# Minibinder variants against bacterial threonine ammonia-lyase

The target is a bacterial threonine ammonia-lyase, possibly a single domain of it. Its site consists of a β-strand edge flanked by helices and loops. Every structure and binding outcome described here is computed rather than measured.

Target sequence: MMNVTLTDVKEARETIKNIVKRTDLLESVKLSEKTGANVFYKCENLQKTGSFKLRGACNKIASLTDEEKANGVIASSAGNHAQGVALGAKMTGIKSTIVMPATAPLAKVSATKGYGAEVVLNGAVYDDAYAKAVEIQKETGATFLHPFNDKYVIAGQGTISLEIFRTIRQ

Starting binder, 83 residues: GLVEAADYVVERLVPALHELGYGRINVFIIFENDIFIVKSIFRRDSETPSQARVFPLQVKEEEVPYLEEIIERAKREIRRRFG

Computed backbone of the complex, before any changes:
């Protein structure tokens, strides 16, 4: 099991603070009263790209050496991770390649290109896209950005919890 | 929309937690593009905040037509893990 500490998350917050938006935490008074729970909305739909995945991608990209950055980043995804990697790379000034199945919706392809990534379409299913991404990784030396299984990605996404915790304590 | 779907989930999950004896419940609904995550953090009245359990439930927009099945599966998992 990957061990991500509070210190790791606090470091991630400092790393990404000028890149990502601190989104609102809004209490739903009506739903809280109706259910008897304390209910809050965390509006990551207002984050750049519309997703908290940018937090993880940016923190991981910041962890890269200059040599790794020069080789660029690569991921296989047609969703929020793809867009987070694309924008995070653009904002850092490095190349990103996103591999998707050829069946990926045109809107997702266009959005990811719009964030500055090169998009490669390969195969019918995620596994085909993943295999192609590994191929390109081996040819170029690019760093593969995993959506979940990476200490820096986990820590960057964990900054949401810090924002929740700080708001409640105040 | 996704807000109504998320509210519907919370309205169904919180009573299930109450039935198991959890009286201190915080729910964080995290919205992103086409997904919401209902993160329930809950404990018994006799417990400290450090003893709280966490149960996350992610729902994609495309899964909203199947929300009743998703909620029932989540309730079964809650009962299995925390009952």
């Amino acid at each position: 099991m990957m061990n991500v500490t509070l210190t790791d998350v606090k470091e991630a917050r400092e790393t990404i603070k000028n890149i990502v938006k601190r989104t609102d935490l809004l209490e739903s008074v009506k739903l809280s009263e109706k259910t008897g729970a304390n209910v809050f909305y965390k509006c990551e739909n207002l984050q750049k790209t519309g997703s908290f995945k940018l937090r993880g991608a940016c923190n991981k990209i910041a962890s890269l050496t200059d040599e790794e950055k020069a080789n660029g980043v690569i991921a296989s995804s047609a969703g929020n991770h793809a867009q987070g990697v694309a924008l995070g790379a653009k904002m850092t000034g490095i190349k990103s390649t996103i591999v998707m199945p050829a069946t990926a919706p045109l809107a997702k392809v266009s959005a990811t290109k719009g964030y500055g990534a090169e998009v490669v379409l390969n195969g019918a299913v995620y596994d085909d896209a993943y295999a192609k991404a590994v191929e390109i990784q081996k040819e170029t030396g690019a760093t593969f950005l995993h959506p979940f299984n990476d200490k820096y990605v986990i820590a960057g996404q964990g900054t949401i919890s810090l924002e929740i915790f700080r708001t409640i304590r105040q | 929309g996704l807000v109504e779907a998320a509210d519907y989930v919370v309205e169904r999950l919180v009573p299930a937690l109450h039935e198991l004896g959890y009286g201190r419940i915080n729910v964080f609904i995290i919205f992103e593009n086409d997904i919401f995550i209902v993160k329930s953090i809950f404990r018994r009245d006799s417990e400290t905040p450090s003893q709280a359990r966490v149960f996350p439930l992610q729902v994609k927009e495309e899964e909203v037509p199947y929300l009743e099945e998703i909620i029932e599966r989540a309730k079964r998992e809650i009962r299995r893990r925390f009952g």

The binder's first strand, residues 25 to 32, pairs through its backbone with target N38 to N45. Its first helix lies against target L31, K34 and T35, and the loop after the strand reaches target G50, N80 and K108. Each round mutates the parent sequence, meaning the best design so far.

## Round 1: V27N+E32F

Variant V27N+E32F is predicted to behave as a severely compromised binder. In the parent's first strand, V27 rests against target V39, while binder E32 hydrogen-bonds to target S51 and N80. The variant cannot be placed reliably on the target, so its contacts are unknown. A polar group at a hydrophobic position and a ring in place of a hydrogen-bond acceptor could both contribute.

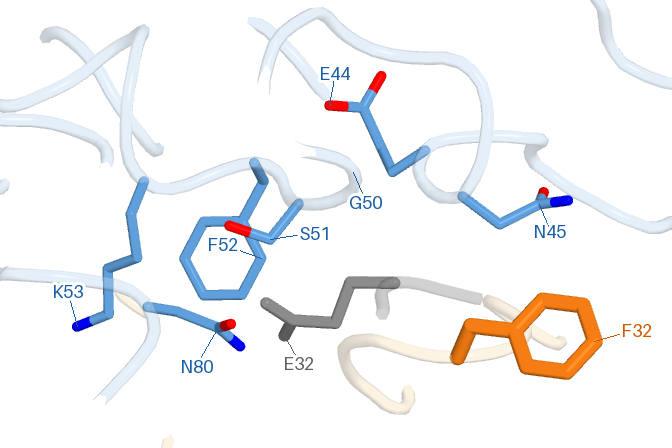
E32F near target S51, F52 and N80, with the old side chain gray, the new one orange and target residues blue. Throughout, dashed lines are the polar contacts of just the one model drawn; the description keeps to bonds found in a majority of the models.

## Round 2: V10Y+V27M

V10Y+V27M greatly weakens predicted binding to the target. On the binder's first helix, V10 touches target L31, and tyrosine extends that reach to target T35 and V39. Binder M27 keeps valine's strand pairing and its contact with target V39. However, binder D7 and E11 lose their packing against the target helix, suggesting that the added bulk pushes the helices apart.

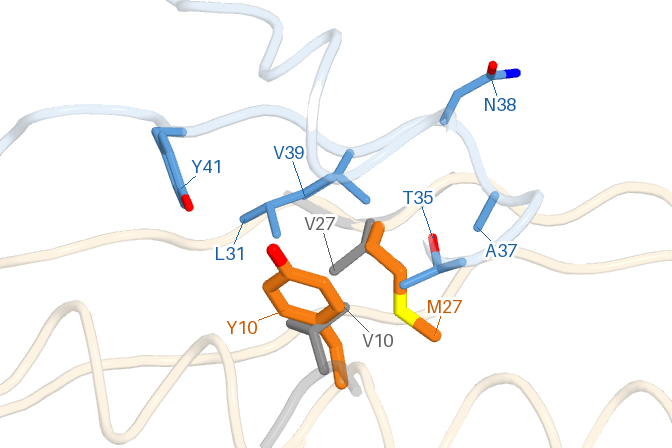
V10Y and V27M beside target L31, T35 and V39.

## Round 3: H18Y+F31L

With H18Y+F31L, the binder's predicted affinity for the target rises sharply. On the first helix, H18 only grazes target T35 and G36, whereas tyrosine lies against G36 and hydrogen-bonds to its backbone. In the first strand, leucine preserves phenylalanine's backbone bonds and its contacts with target Y41 and N45.

Binder V3 now meets target Y41, binder V10 meets target V39, and the hydrogen bond to target N80 passes from binder N33 to D34. The helix may be seated better, though neither mutation is tested alone. Both are carried forward.

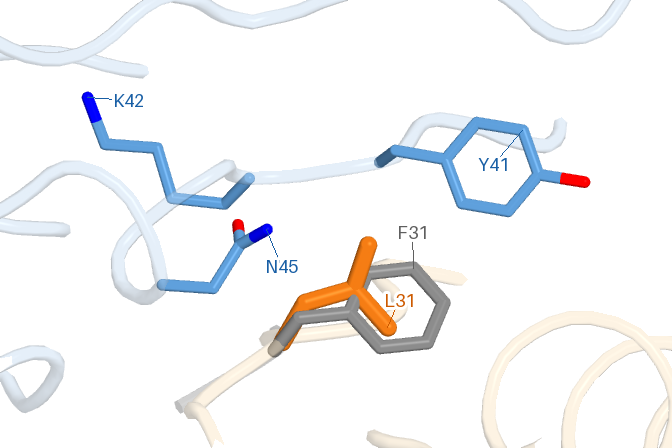
F31L beside target Y41, K42 and N45.

## Round 4: I35G+Q58E

The affinity prediction for I35G+Q58E is an improvement over the parent sequence. I35, in the binder's second strand, brushes target N80, while glycine has no lasting contact. Position 58, in the third strand, has none before or after. The contacts do not explain the gain. Both mutations join the parent sequence.

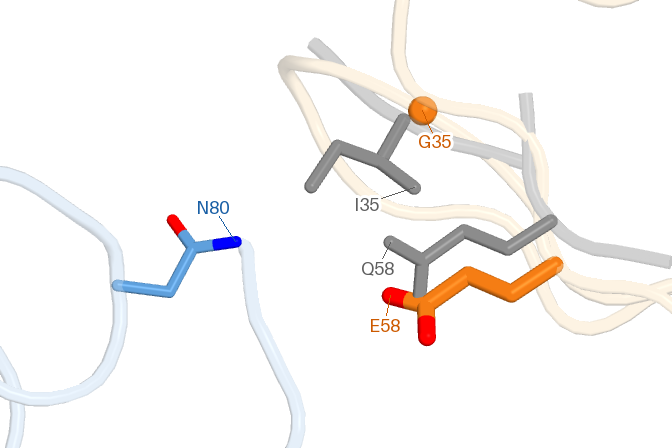
I35G and Q58E, shown with target N80.

## Round 5: Y18F+R73E

Bearing Y18F+R73E, the binder is expected to bind with about the same strength. Phenylalanine lacks the hydroxyl that bonds to the backbone of target G36 and leans on that residue instead, which suggests the bond is dispensable. Position 73, on the binder's second helix, does not engage the target with either charge. Neither mutation is kept.

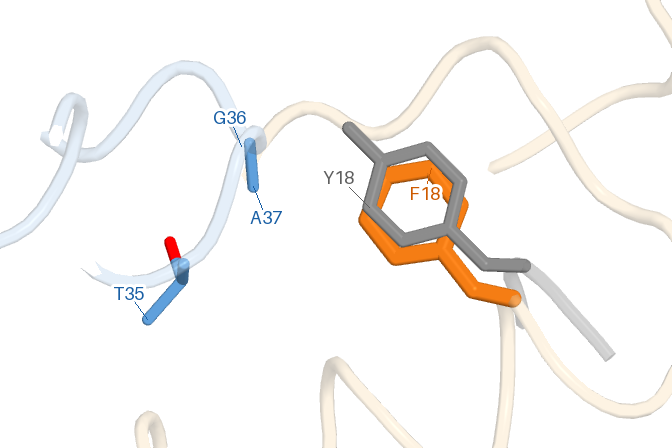
Y18F beside target T35, G36 and A37.

## Round 6: I30D+L31R

In the I30D+L31R variant, the modelled interaction is much weaker. Binder I30, in the first strand, sits against target E44, whereas aspartate only skims target K42 and I160 and may be repelled by E44. Arginine retains leucine's contacts with target Y41 and N45. Nearby, binder E32 loses its hydrogen bond to target S51, and binder D34 its salt bridge to target K108.

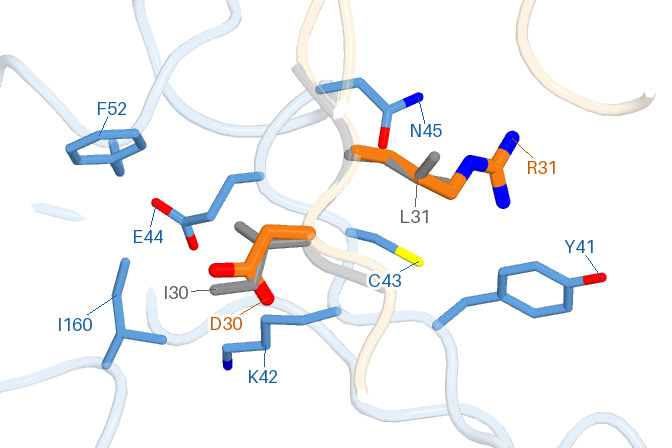
I30D and L31R among target Y41, K42, E44 and N45.

## Round 7: Y18K+L31F

Variant Y18K+L31F is predicted to be roughly equivalent to the parent sequence, which is retained. Lysine exchanges tyrosine's hydrogen bond to target G36 for one to the backbone of target T35, and lies along G36. The restored phenylalanine makes the same contacts as leucine, although binder V3 leaves target Y41. This hints that replacing histidine matters more than introducing leucine in round 3, but lysine could also be offsetting a cost here.

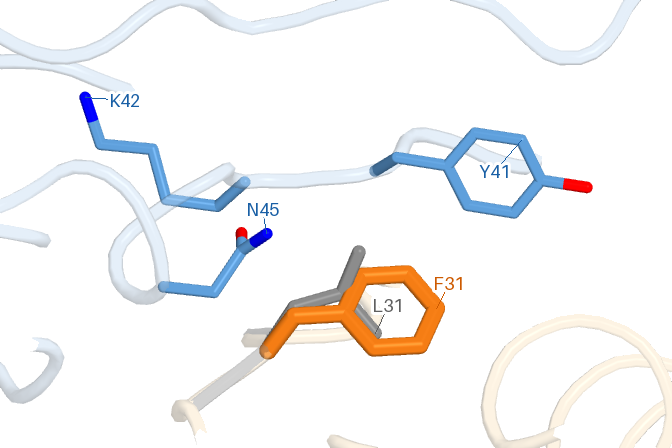
L31F beside target Y41, K42 and N45.

## Round 8: Y18M+I30E

Y18M+I30E weakens computed binding to the target. Methionine touches target G36 without tyrosine's hydrogen bond. Glutamate gives up isoleucine's contact with target E44 and only brushes target K42, I160 and I164. The links from binder E32 to target N80 and from binder D34 to target K108 also break. As in round 6, an acid near target E44 is a plausible cause.

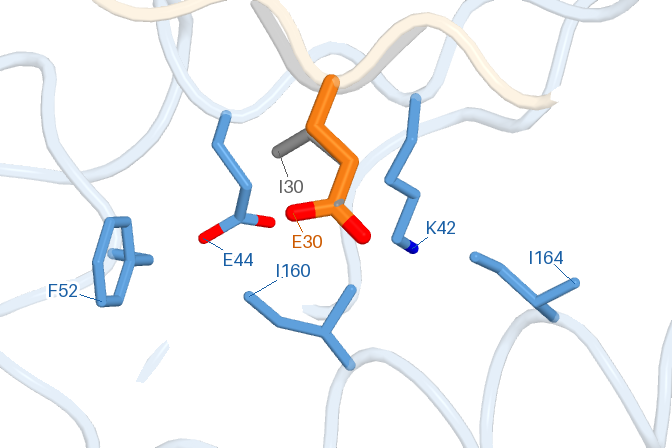
I30E near target K42, E44, I160 and I164.

## Round 9: I29W+I37Y

With I29W+I37Y, predicted affinity falls steeply. Each aromatic residue keeps its isoleucine's partner: target Y41 for position 29 in the first strand, and target F52 for position 37 in the second. Yet target Y41 loses its contacts with binder V3, D7 and L31. Tryptophan probably crowds these neighbours away, though a cost from I37Y cannot be excluded.

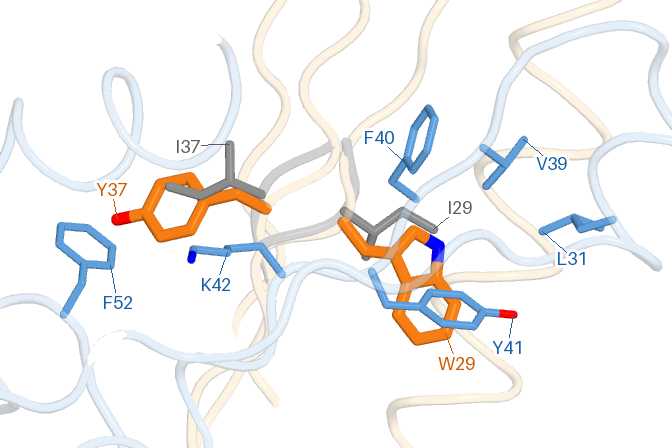
I29W and I37Y with target V39, Y41 and F52.

## Round 10: L31D+E32Q

The affinity prediction for L31D+E32Q is a decline from the parent sequence. Aspartate maintains the strand pairing but lacks leucine's hydrophobic contact with target Y41. Glutamine stays against target F52 without glutamate's hydrogen bonds to target S51 and N80, which may favor a charged acceptor. Binder D34 also loses its salt bridge.

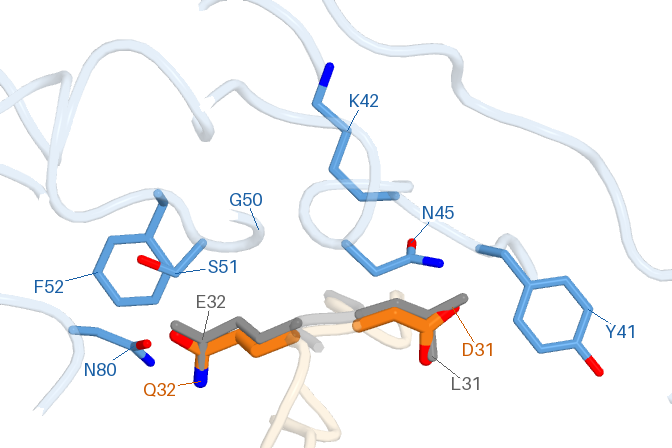
L31D and E32Q near target Y41, S51, F52 and N80.

## Round 11: I30A+E32R

Bearing I30A+E32R, the binder is expected to bind far less strongly. Alanine loses isoleucine's contact with target E44 and scarcely reaches target K42. Arginine still touches target F52, but the bonds to target S51 and N80 disappear. Binder D34 and I37 also part from target K108 and F52, respectively, so lost bulk and reversed charge seem to loosen this end of the interface.

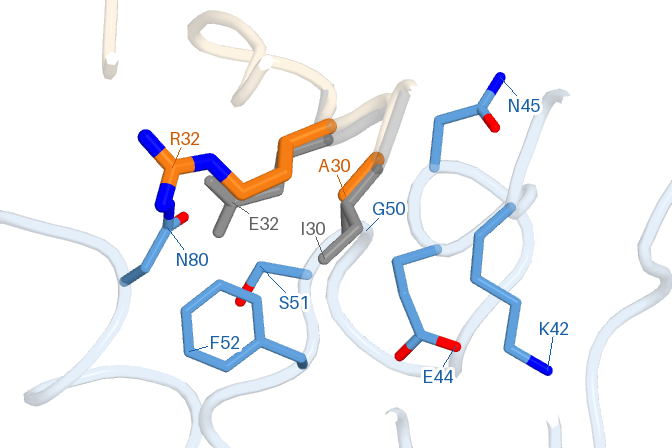
I30A and E32R near target K42, E44, S51 and F52.

## Round 12: D7N+N33E

In the D7N+N33E variant, the modelled interaction is essentially preserved. On the first helix, N7 touches target L31 and hydrogen-bonds to target Y41 just as aspartate does, so the charge appears unnecessary. In the binder's loop, E33 loses asparagine's bond to target T49 but keeps the backbone bond to target G50. Neither mutation is adopted.

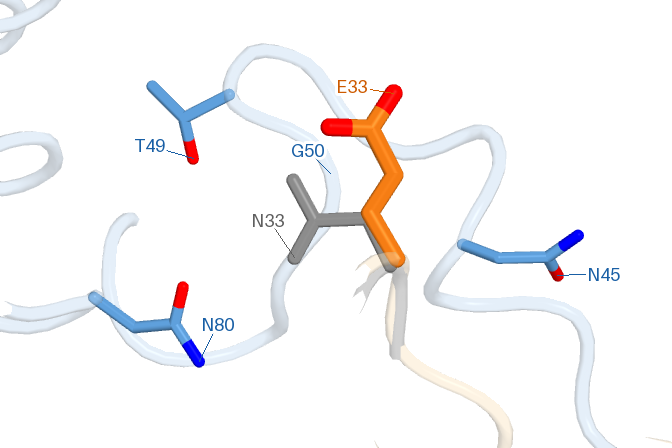
N33E beside target T49, G50 and N80.

## Round 13: N26E+K39I

Variant N26E+K39I is predicted to behave much like the parent sequence, which stays in place. In the first strand, N26 hydrogen-bonds to target N38, while glutamate only grazes target N38 and I168. In the second, isoleucine drops lysine's marginal contact with target S161. Neither original contact seems essential.

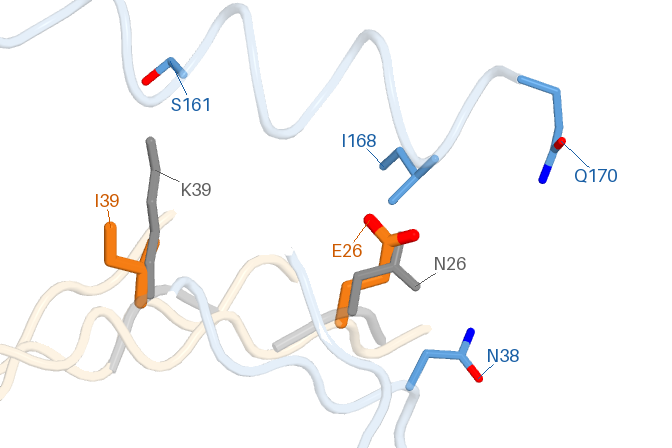
N26E and K39I with target N38, S161 and I168.

## Round 14: Y18F+D45A

Y18F+D45A leaves predicted binding about the same and is not carried forward. Phenylalanine again replaces the hydrogen bond to target G36 with simple packing. Binder position 45 lies in a loop, where neither aspartate nor alanine has a stable target partner.

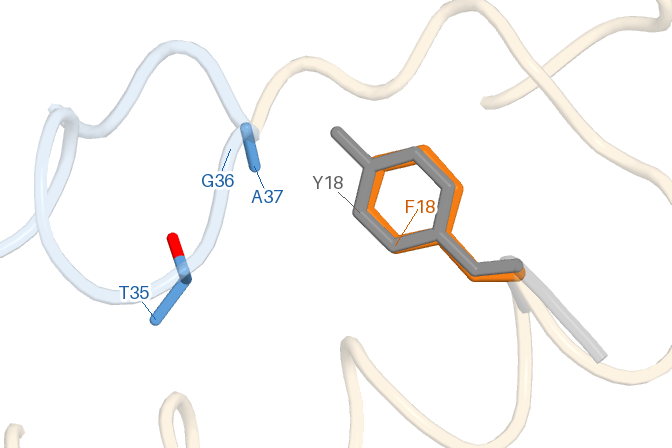
Y18F next to target T35, G36 and A37.

## Round 15: D7N+Y18F

With D7N+Y18F, computed affinity stays about where it is, and the parent sequence is retained. Asparagine keeps aspartate's contacts with target L31 and Y41, phenylalanine rests on target G36 without a hydrogen bond, and binder I29 gains contact with target V39. The two conservative helix mutations appear to be tolerated together.

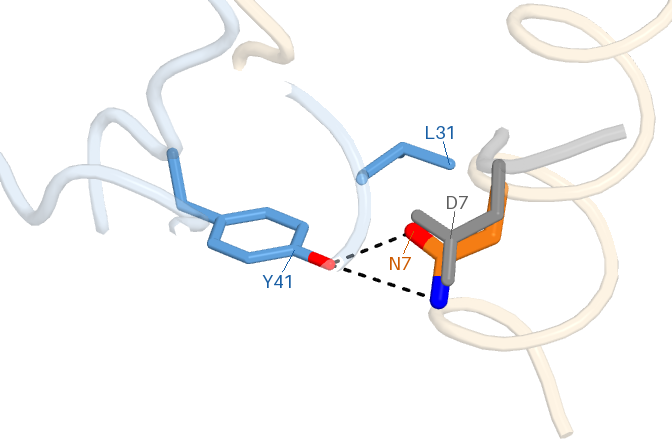
D7N beside target L31 and Y41.

## Round 16: E32Y+N33P

The affinity prediction for E32Y+N33P is a large decline from the parent sequence. Tyrosine touches target F52 but forfeits glutamate's bonds to target S51 and N80. Proline, which has no backbone NH, remains against target G50 without asparagine's hydrogen bonds to target T49 and G50. Losing this polar network probably accounts for the decline.

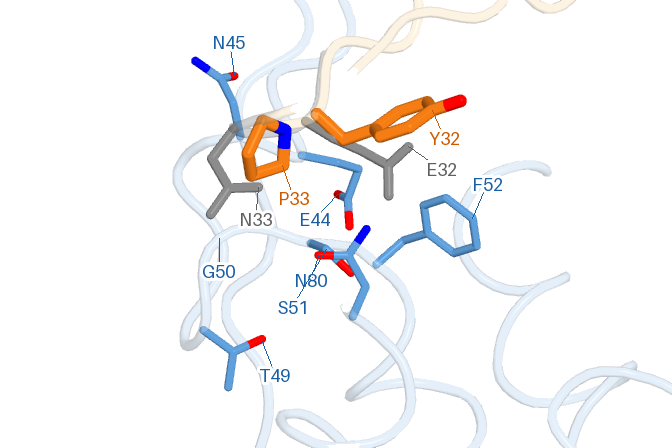
E32Y and N33P among target T49, G50, S51, F52 and N80.

## The best design and what the target wants

The best design is the round 4 variant, carrying H18Y+F31L+I35G+Q58E. It is predicted to bind far better than the starting binder.

Final sequence: GLVEAADYVVERLVPALYELGYGRINVFIILENDGFIVKSIFRRDSETPSQARVFPLEVKEEEVPYLEEIIERAKREIRRRFG

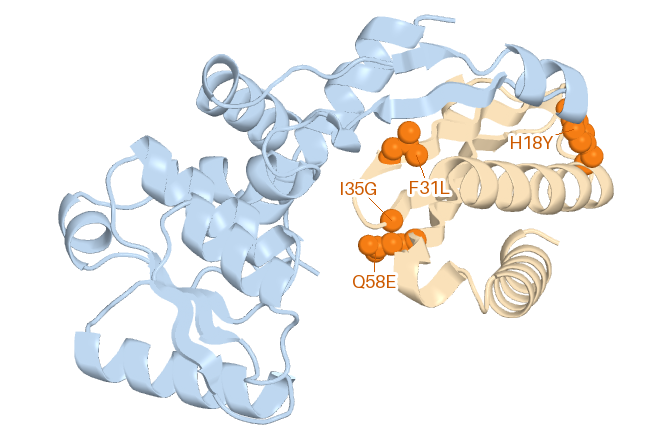
The final complex, with the target pale blue, the binder pale orange and the side chains that differ from the start as orange spheres.

The predictions favor a binder strand paired along target N38 to N45, with moderately sized hydrophobic side chains: valine at 27, isoleucine at 29 and 30, and leucine or phenylalanine at 31. Binder F28, never varied, covers target F40, I164 and I168. At the strand's end, they favor glutamate at 32 for target S51 and N80, a residue at 33 that keeps the backbone bond to target G50, and an intact salt bridge from binder D34 to target K108.

On the first helix, the predictions favor a compact valine at 10, aspartate or asparagine at 7, and tyrosine, phenylalanine or lysine at 18 to reach target G36.

Because the mutations come in pairs, individual costs are inferred. The predictions argue against extra bulk at binder positions 10, 27 and 29, a polar residue at 27, acidic or very small residues at 30, charge at 31, replacing E32, and proline at 33.